Student: The target is an ArsR family transcriptional regulator from Campylobacter: MEAILRAFLGKKYDIMKVLAENAGENGICLLTIAQVCELAKASKPTVIACFKELESKGVLKRLSNGCYEIVKYKS

The starting design is an 80-residue minibinder: SVENVLQLLKLIFKLLKSMKIDDKEIQRAISDVKDDYMDSVEEARKKNASEEEKQELVEYFYKKIENLVKMIKKYEDENQ

Here is the predicted structure of the unmutated complex.
């Protein structure tokens, strides 16, 4: 099940999984870049690039250092 | 937990939707599955669906995403 997604998305999958696992019901993640690097076993440049991509696509929003929001679906 | 997986699926659909795939059938399939997912999750929330019912949604939509990824990979292979 996860193998196809991991093969397709690469490290992006691991990073997104960390975000989802650490999000509260409101979609707020209290994680620093360093913590994401450690949890996803990814380099800092990799995590920063992934976050920039997710932000540019409107999927993730940075509220402050160490505070990110997974943008909610519209009903 | 089930809620964490639902958040992950949301991220995956948003990412798939953002891909610039020049194939109308694939774009329509992504949109249709995403819309179905959003409607299904909202319905489950309104009726206070059980954890088992939510897990069934997760399994159903994982299979839908797997099929979308296979379509995308086939498209990429044929255009490379």
């Amino acid at each position: 099940m996860e193998a196809i997604l991991r093969a397709f998305l690469g490290k992006k999958y691991d990073i997104m999984k960390v975000l989802a696992e650490n999000a509260g019901e409101n979609g707020i993640c209290l994680l620093t870049i360093a913590q994401v690097c450690e949890l996803a076993k990814a380099s800092k440049p990799t995590v920063i690039a992934c976050f920039k991509e997710l932000e540019s696509k409107g999927v993730l929003k940075r509220l402050s250092n160490g505070c990110y929001e997974i943008v909610k679906y519209k009903s | 937990s089930v809620e964490n997986v639902l958040q992950l699926l949301k991220l995956i659909f948003k990412l798939l939707k953002s891909m610039k795939i020049d194939d109308k059938e694939i774009q329509r399939a992504i949109s249709d599955v995403k819309d179905d997912y959003m409607d299904s999750v909202e319905e489950a929330r309104k009726k206070n669906a059980s954890e088992e019912e939510k897990q069934e949604l997760v399994e159903y939509f994982y299979k839908k995403i797997e099929n979308l990824v296979k379509m995308i990979k086939k498209y990429e292979d044929e255009n490379q």

Where do they meet?

Tutor: The binder's first helix lies along target Y13, M16, K17 and A20, reaching K57, V59, I70 and Y73. Its third helix covers target M1, I4, L5 and F8. Every structure and binding effect here is computed, not measured. Each mutant is built on the running best and compared with it.

Student: Binder L8 touches target Y13, M16 and K17, while E42 has no steady contact. Are L8F and E42R predicted to improve binding?

Tutor: Yes, and this becomes the running best. F8 keeps those partners and adds target L5 and A20, while R42 stays clear. The broader ring probably fills the site better, though the two mutations aren't separated.

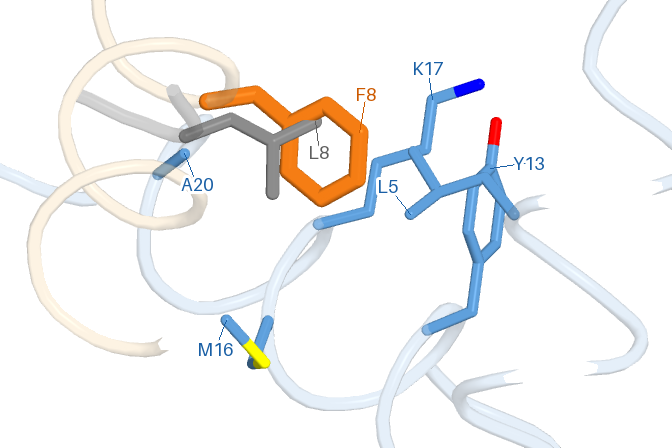
L8F with target L5, Y13, M16, K17 and A20; the old side chain is gray, the new orange and the target blue. Each close-up shows one of several predicted models, with close polar atoms joined by dashes; only those that persist from model to model count as bonds in the text.

Student: Binder L15, K17 and M19 touch target M16, Y73 and F8, respectively. Should L15T, K17R and M19W engage the target more strongly?

Tutor: No, less strongly, by prediction. T15 still meets target M16 and W19 adds L9, but R17 loses its contact. Threonine may be too small and polar here.

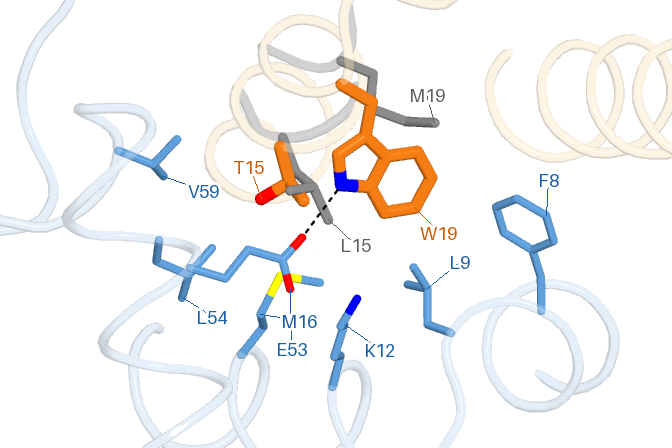
L15T and M19W near target F8, L9 and M16.

Student: Binder L11 rests on target M16 and I70; F13 and E76 graze target Y73 and F8. Would L11K, F13E and E76K be worth keeping?

Tutor: No, predicted binding declines sharply, with no reliable pose. Burying lysine against hydrophobic residues is a plausible cause.

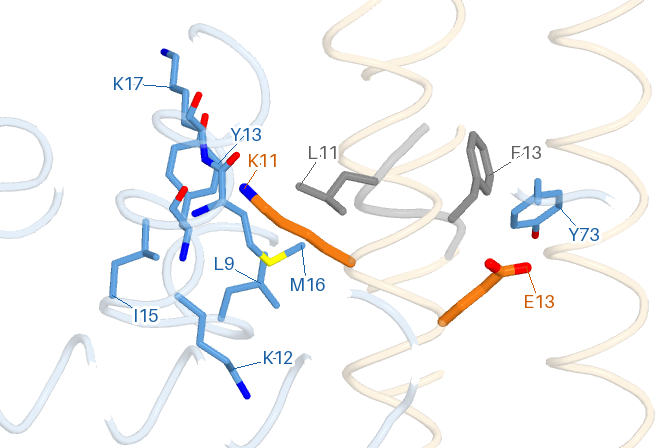
L11K and F13E laid onto the earlier pose, near target M16 and Y73.

Student: Binder Q7 touches target A20, L15 touches M16, and K17 touches Y73. Is binding modelled as better with Q7F, L15M and K17A?

Tutor: Yes, far better, making a new running best. The pose shifts. F7 spreads over target A20, A23, E25, G27, I70 and K72, and M15 reaches L9, K12, M16, E53 and L54. A17 has no steady contact. The added packing likely helps, and binder N4 also gains backbone hydrogen bonds.

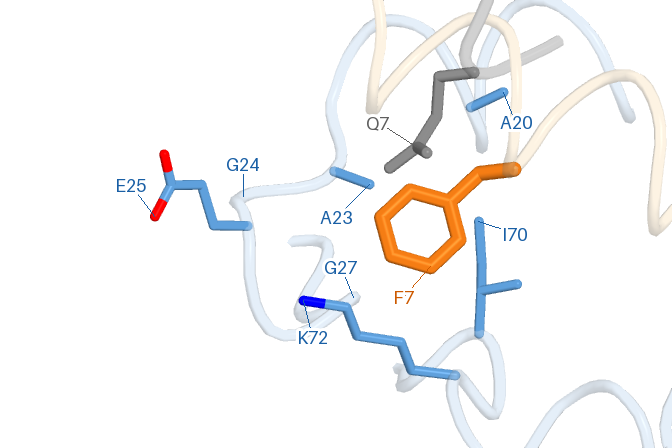
Q7F with target A20, A23, E25, G27, I70 and K72.

Student: N4 makes those bonds to target A20 and A23. Binder L16 and V69 touch target L5 and I4. Would N4I, L16S and V69F be expected to lose grip?

Tutor: Yes, the predicted grip loosens greatly, and no clear pose emerges. Isoleucine's side chain cannot hydrogen-bond, serine removes hydrophobic surface, and phenylalanine may crowd its neighbors.

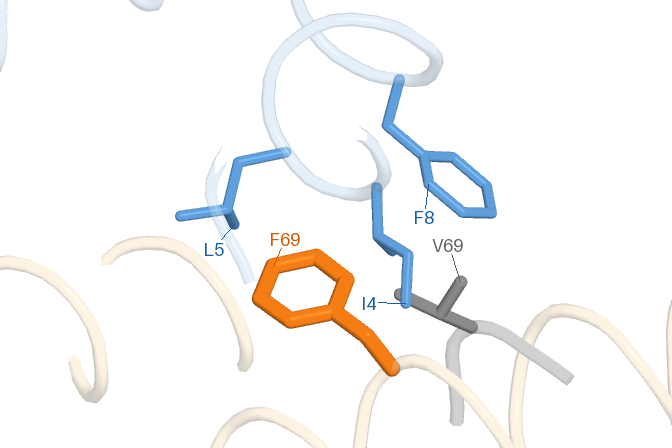
V69F near target I4, L5 and F8.

Student: Binder F7 covers that broad patch, binder F8 sits on target Y13, M16, K17 and A20, and I65 touches target M1 and L5. Rate F7L, F8Y and I65K: helps, hurts or neutral?

Tutor: The set hurts predicted binding badly. L7 keeps only target I70 and K72, and Y8 only Y13. K65 forms a salt bridge with target E2, apparently a poor exchange for the lost packing.

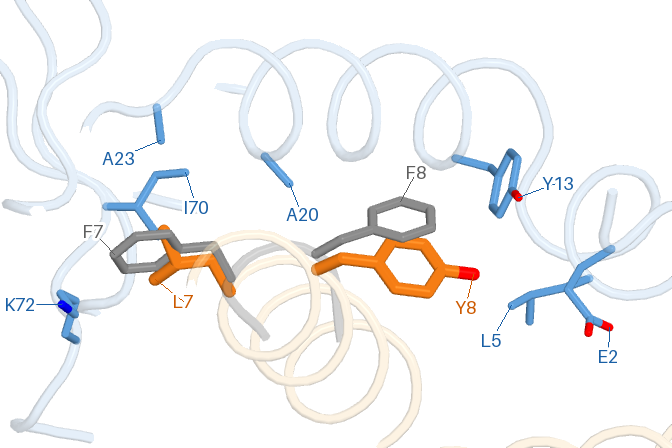
F7L and F8Y near target Y13, A20, I70 and K72.

Student: Binder N4 bonds to the target backbone, and L11 contacts target M16, V59 and I70. Do N4V and L11F improve predicted binding?

Tutor: No, they make it far worse, leaving the pose uncertain. Valine lacks the amide, and a rigid ring may not fit leucine's space.

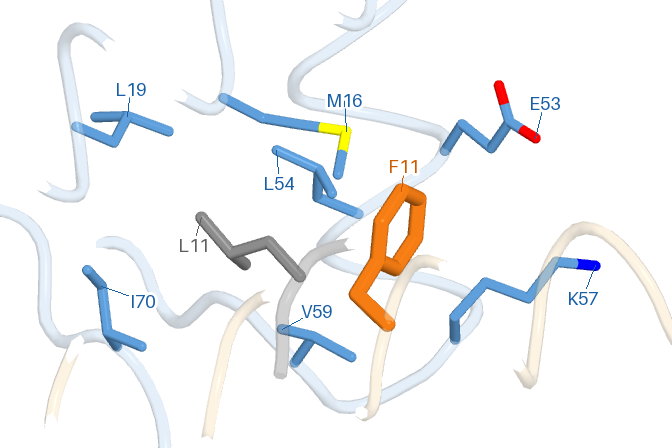
L11F near target M16, V59 and I70.

Student: Binder S18 touches target K57, and I65 touches M1 and L5. Should S18K and I65V give stronger engagement?

Tutor: No, much weaker in the prediction. K18 lies against target K57, where like charges may repel, and the shorter V65 loses M1.

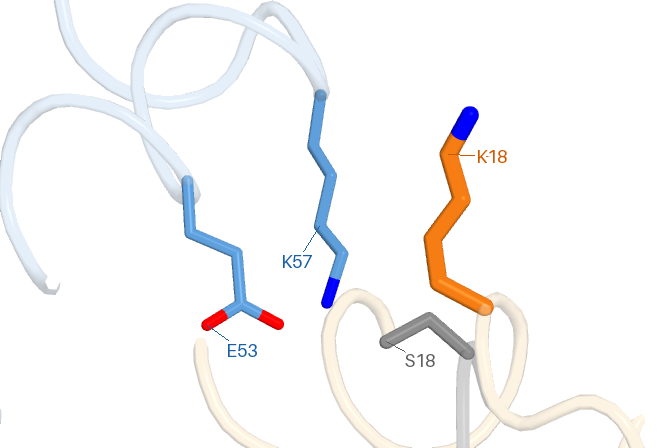
S18K with target E53 and K57.

Student: Binder F8 lies on the target's Y13–A20 stretch, I12 touches target L5, and K14 meets V59 and bonds to the S75 backbone. Are F8V, I12D and K14Y worth adopting?

Tutor: No, computed binding falls steeply, without a dependable pose. Losing the ring and placing a charge beside target L5 could both be costly.

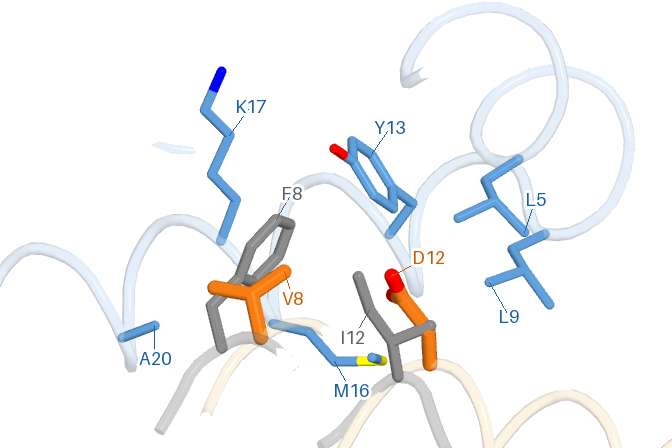
F8V and I12D near target L5, Y13, M16 and A20.

Student: From those same contacts at 8 and 12, with binder Y62 on target M1, is binding predicted to be better with F8L, I12F and Y62D?

Tutor: No, far worse. The pose shifts, and L8 keeps only target Y13 and M16. F12 adds target F8 and D62 bonds to the M1 backbone, but binder N4 loses both backbone bonds. Those losses seem to outweigh the gains.

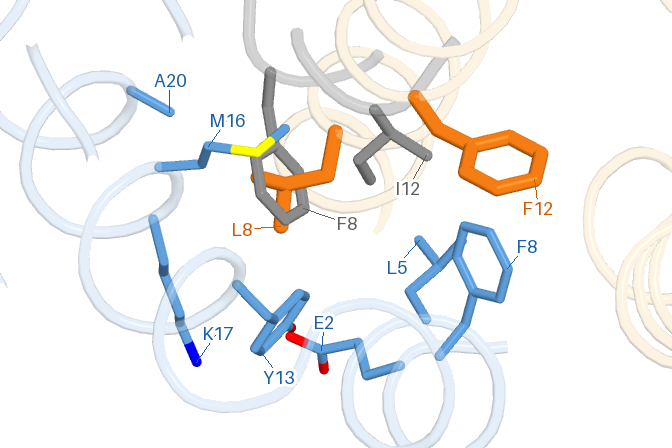
F8L and I12F near target L5, F8, Y13 and M16.

Student: Binder L11 touches target M16, V59 and I70, R45 bonds to the K72 backbone despite their like charges, and Y62 touches M1. Would L11M, R45M and Y62F loosen the grip?

Tutor: Yes, the modelled grip is far looser. M11 gains target L19, A20 and L54 but loses I70. M45 trades its bond for contact with target Y73, and F62 stays on M1. Binder F7 loses target A20 and E25, so the new packing may disturb the old.

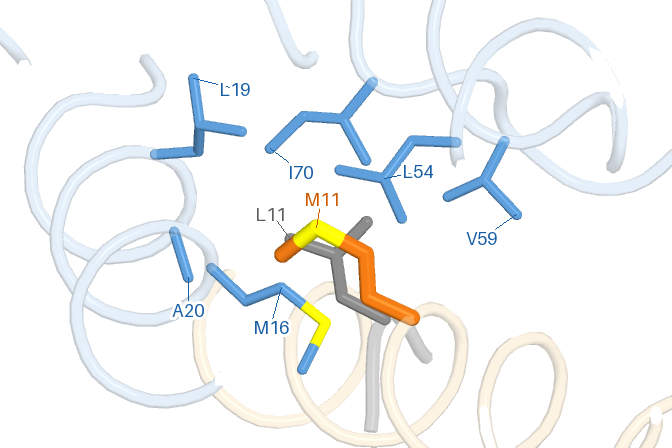
L11M with target M16, L19, A20, L54, V59 and I70.

Student: Binder F7 and F8 flank target A20, and I12 touches L5. How do F7Y, F8Y and I12L rate?

Tutor: They are predicted to hurt greatly, and no pose is trustworthy. The rings' sites may lack room or partners for hydroxyls.

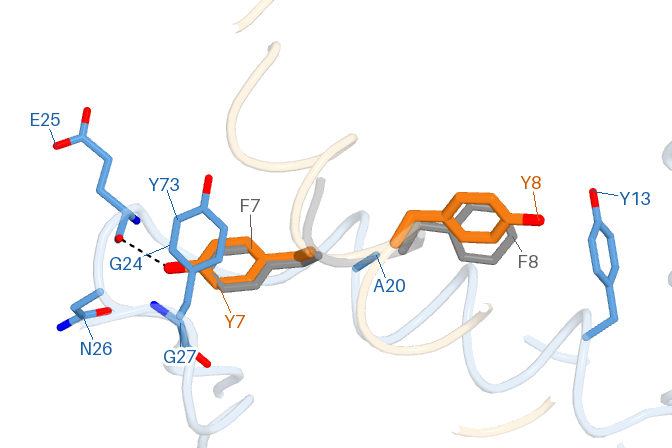
F7Y and F8Y near target Y13, A20, E25 and G27.

Student: Binder K10 touches target V59 and bonds to the V71 and K74 backbones; E76 touches target F8. Do K10H and E76H improve binding?

Tutor: No, it is predicted to be much worse. H10 keeps the V71 bond and meets target Y73, but loses V59 and K74, while H76 loses contact. Histidine probably lacks the reach.

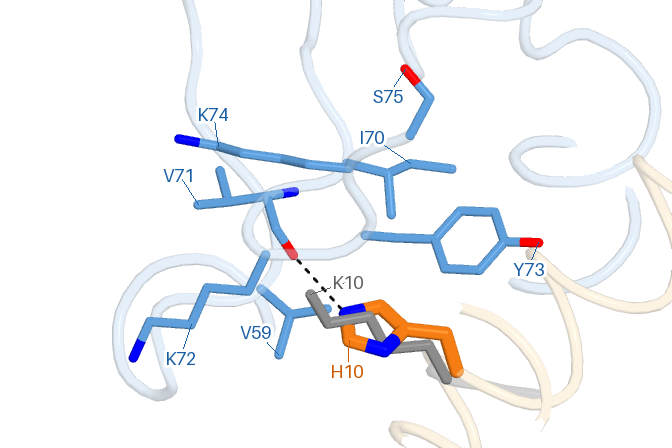
K10H with target V59, V71, Y73 and K74.

Student: Binder N4 bonds to target A20 and A23, Y62 touches M1, and E76 touches target F8. Will N4Q, Y62M and E76R engage more strongly?

Tutor: Yes, more strongly by prediction, and this is the new running best. Q4 rests on target A20 and E21 and bonds to the E21 and A23 backbones. M62 and R76 keep the old partners, though binder F7 loses A20. The longer amide may fit better, but the credit can't be divided.

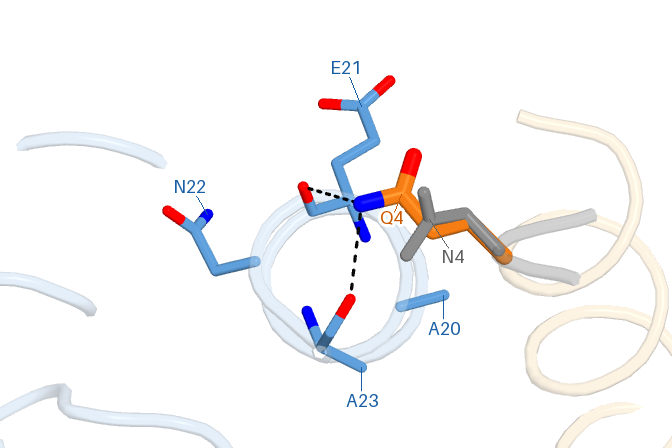
N4Q with target A20, E21, N22 and A23.

Student: Binder Q4 holds those bonds, M15 touches target K12, M16, E53 and L54, and R45 bonds to K72. Would Q4W, M15Q and R45Q be worth keeping?

Tutor: No, predicted binding drops heavily and the pose is unresolved. Tryptophan may be too bulky at 4, and glutamine too polar at 15.

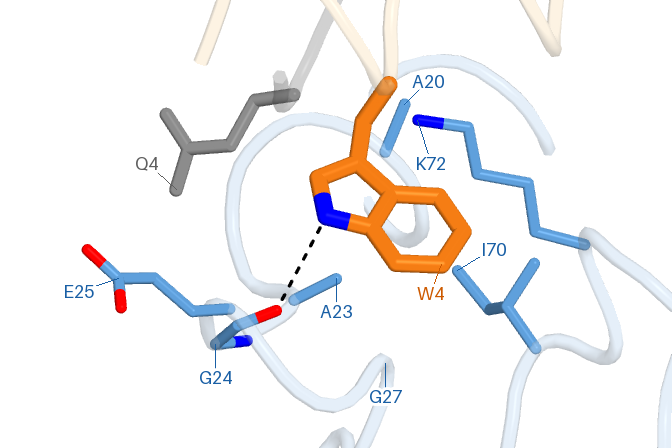
Q4W near target A20, A23 and E25.

Student: Binder K14 touches target V59 and bonds to S75, while Y37 has no steady contact. Is binding better with K14G and Y37F?

Tutor: No, it is modelled as worse. G14 only brushes target K57 and V59, although F37 gains Y73. Glycine gives up contact and may destabilize the helix.

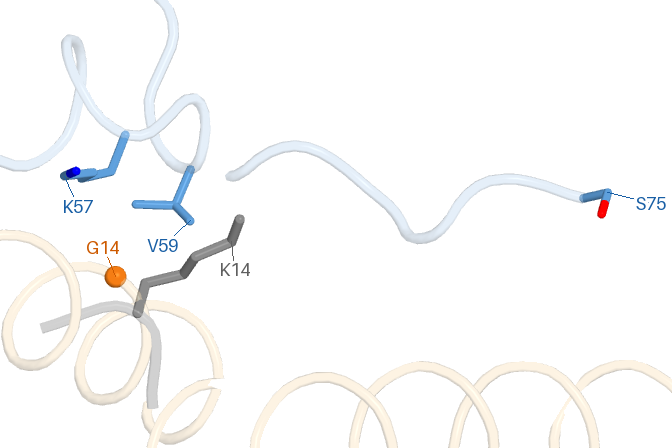
K14G near target K57, V59 and S75.

Student: Binder K10 touches target V59 and bonds to V71, R45 bonds to K72, and K63 grazes M1. Would K10P, R45E and K63V lose grip?

Tutor: Yes, a great deal, as computed. E45 forms a salt bridge with target K72 and bonds to Y73, but P10 touches only K72, and V63 nothing steadily. Binder Q4, K14 and S18 each lose a hydrogen bond, perhaps because proline distorts their helix.

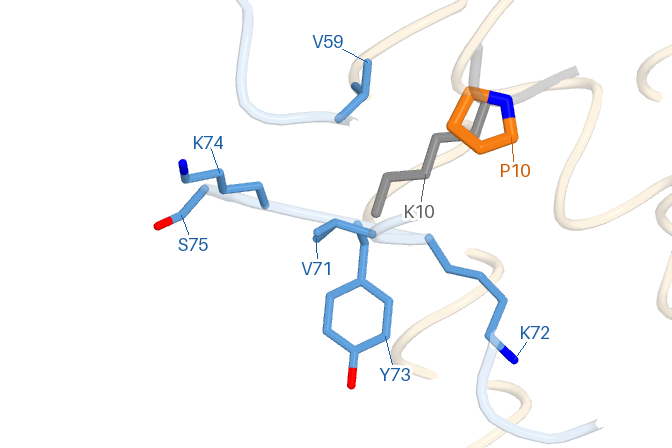
K10P near target V59, V71 and K72.

Student: Binder L16 and I72 touch target F8, and K63 grazes M1. What is the verdict on L16F, K63F and I72F?

Tutor: They hurt predicted binding severely. F16 moves to target L5 and L9, F72 stays on target F8, and F63 has no steady contact. Binder I12, M62 and V69 each lose a contact, suggesting crowding.

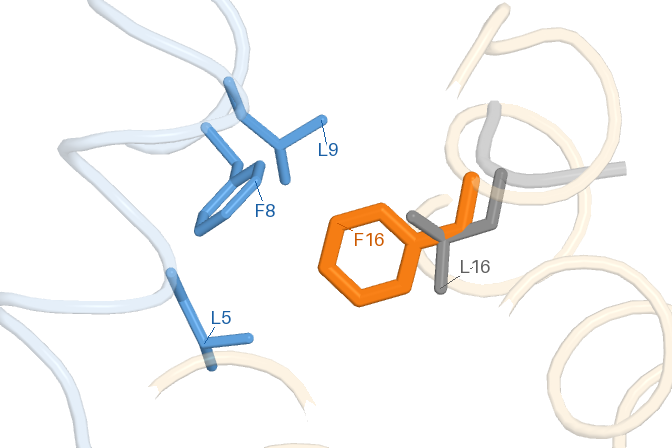
L16F with target L5, F8 and L9.

Student: Binder L11 touches target M16, V59 and I70, S18 bonds to K57, and M19 touches target F8. Do L11G, S18D and M19E improve binding?

Tutor: No, the prediction is far worse, with no convincing pose. Glycine probably leaves a cavity, and glutamate is a poor partner for the target's ring.

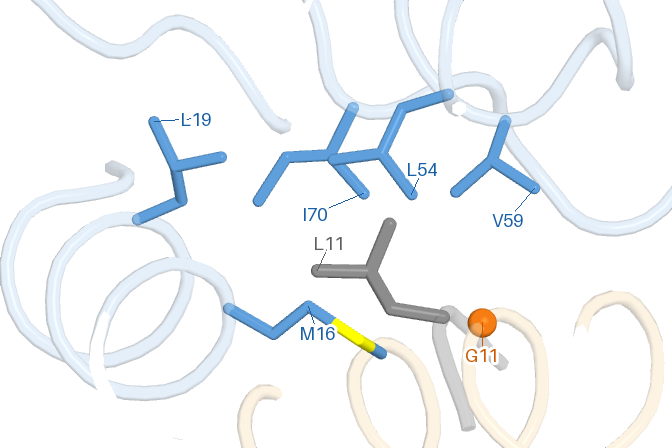
L11G near target M16, L19, L54, V59 and I70.

Student: Which design is best overall?

Tutor: The one carrying N4Q, Q7F, L8F, L15M, K17A, E42R, Y62M and E76R. It is predicted to bind far better than the start, with a confident interface: SVEQVLFFLKLIFKMLASMKIDDKEIQRAISDVKDDYMDSVREARKKNASEEEKQELVEYFMKKIENLVKMIKKYRDENQ

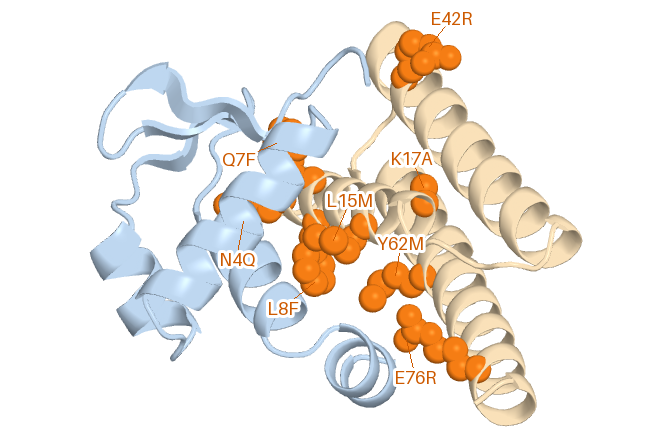
The final complex, with the target pale blue, the binder pale orange and side chains that differ from the start as orange spheres.

Student: So what does this target want?

Tutor: The predictions favor a hydrophobic face on the binder's first helix: phenylalanine at 7 against target A23, G27 and I70, phenylalanine at 8 against Y13 and M16, leucine at 11 against M16, V59 and I70, and methionine at 15 against M16 and L54.

Around that face, they favor hydrogen bonds to the target backbone, from an amide at binder 4, lysines at 10 and 14, and arginine at 45. Moderately sized hydrophobic residues at binder 12, 16, 19, 62, 65, 69 and 72 cover the target's N-terminal end.

They disfavor hydrophobic replacements at 4, tyrosine or smaller residues at 7 and 8, charges in the hydrophobic face, extra rings near target F8, and glycine or proline in the first helix. Since every mutant combines mutations, these preferences are inferences.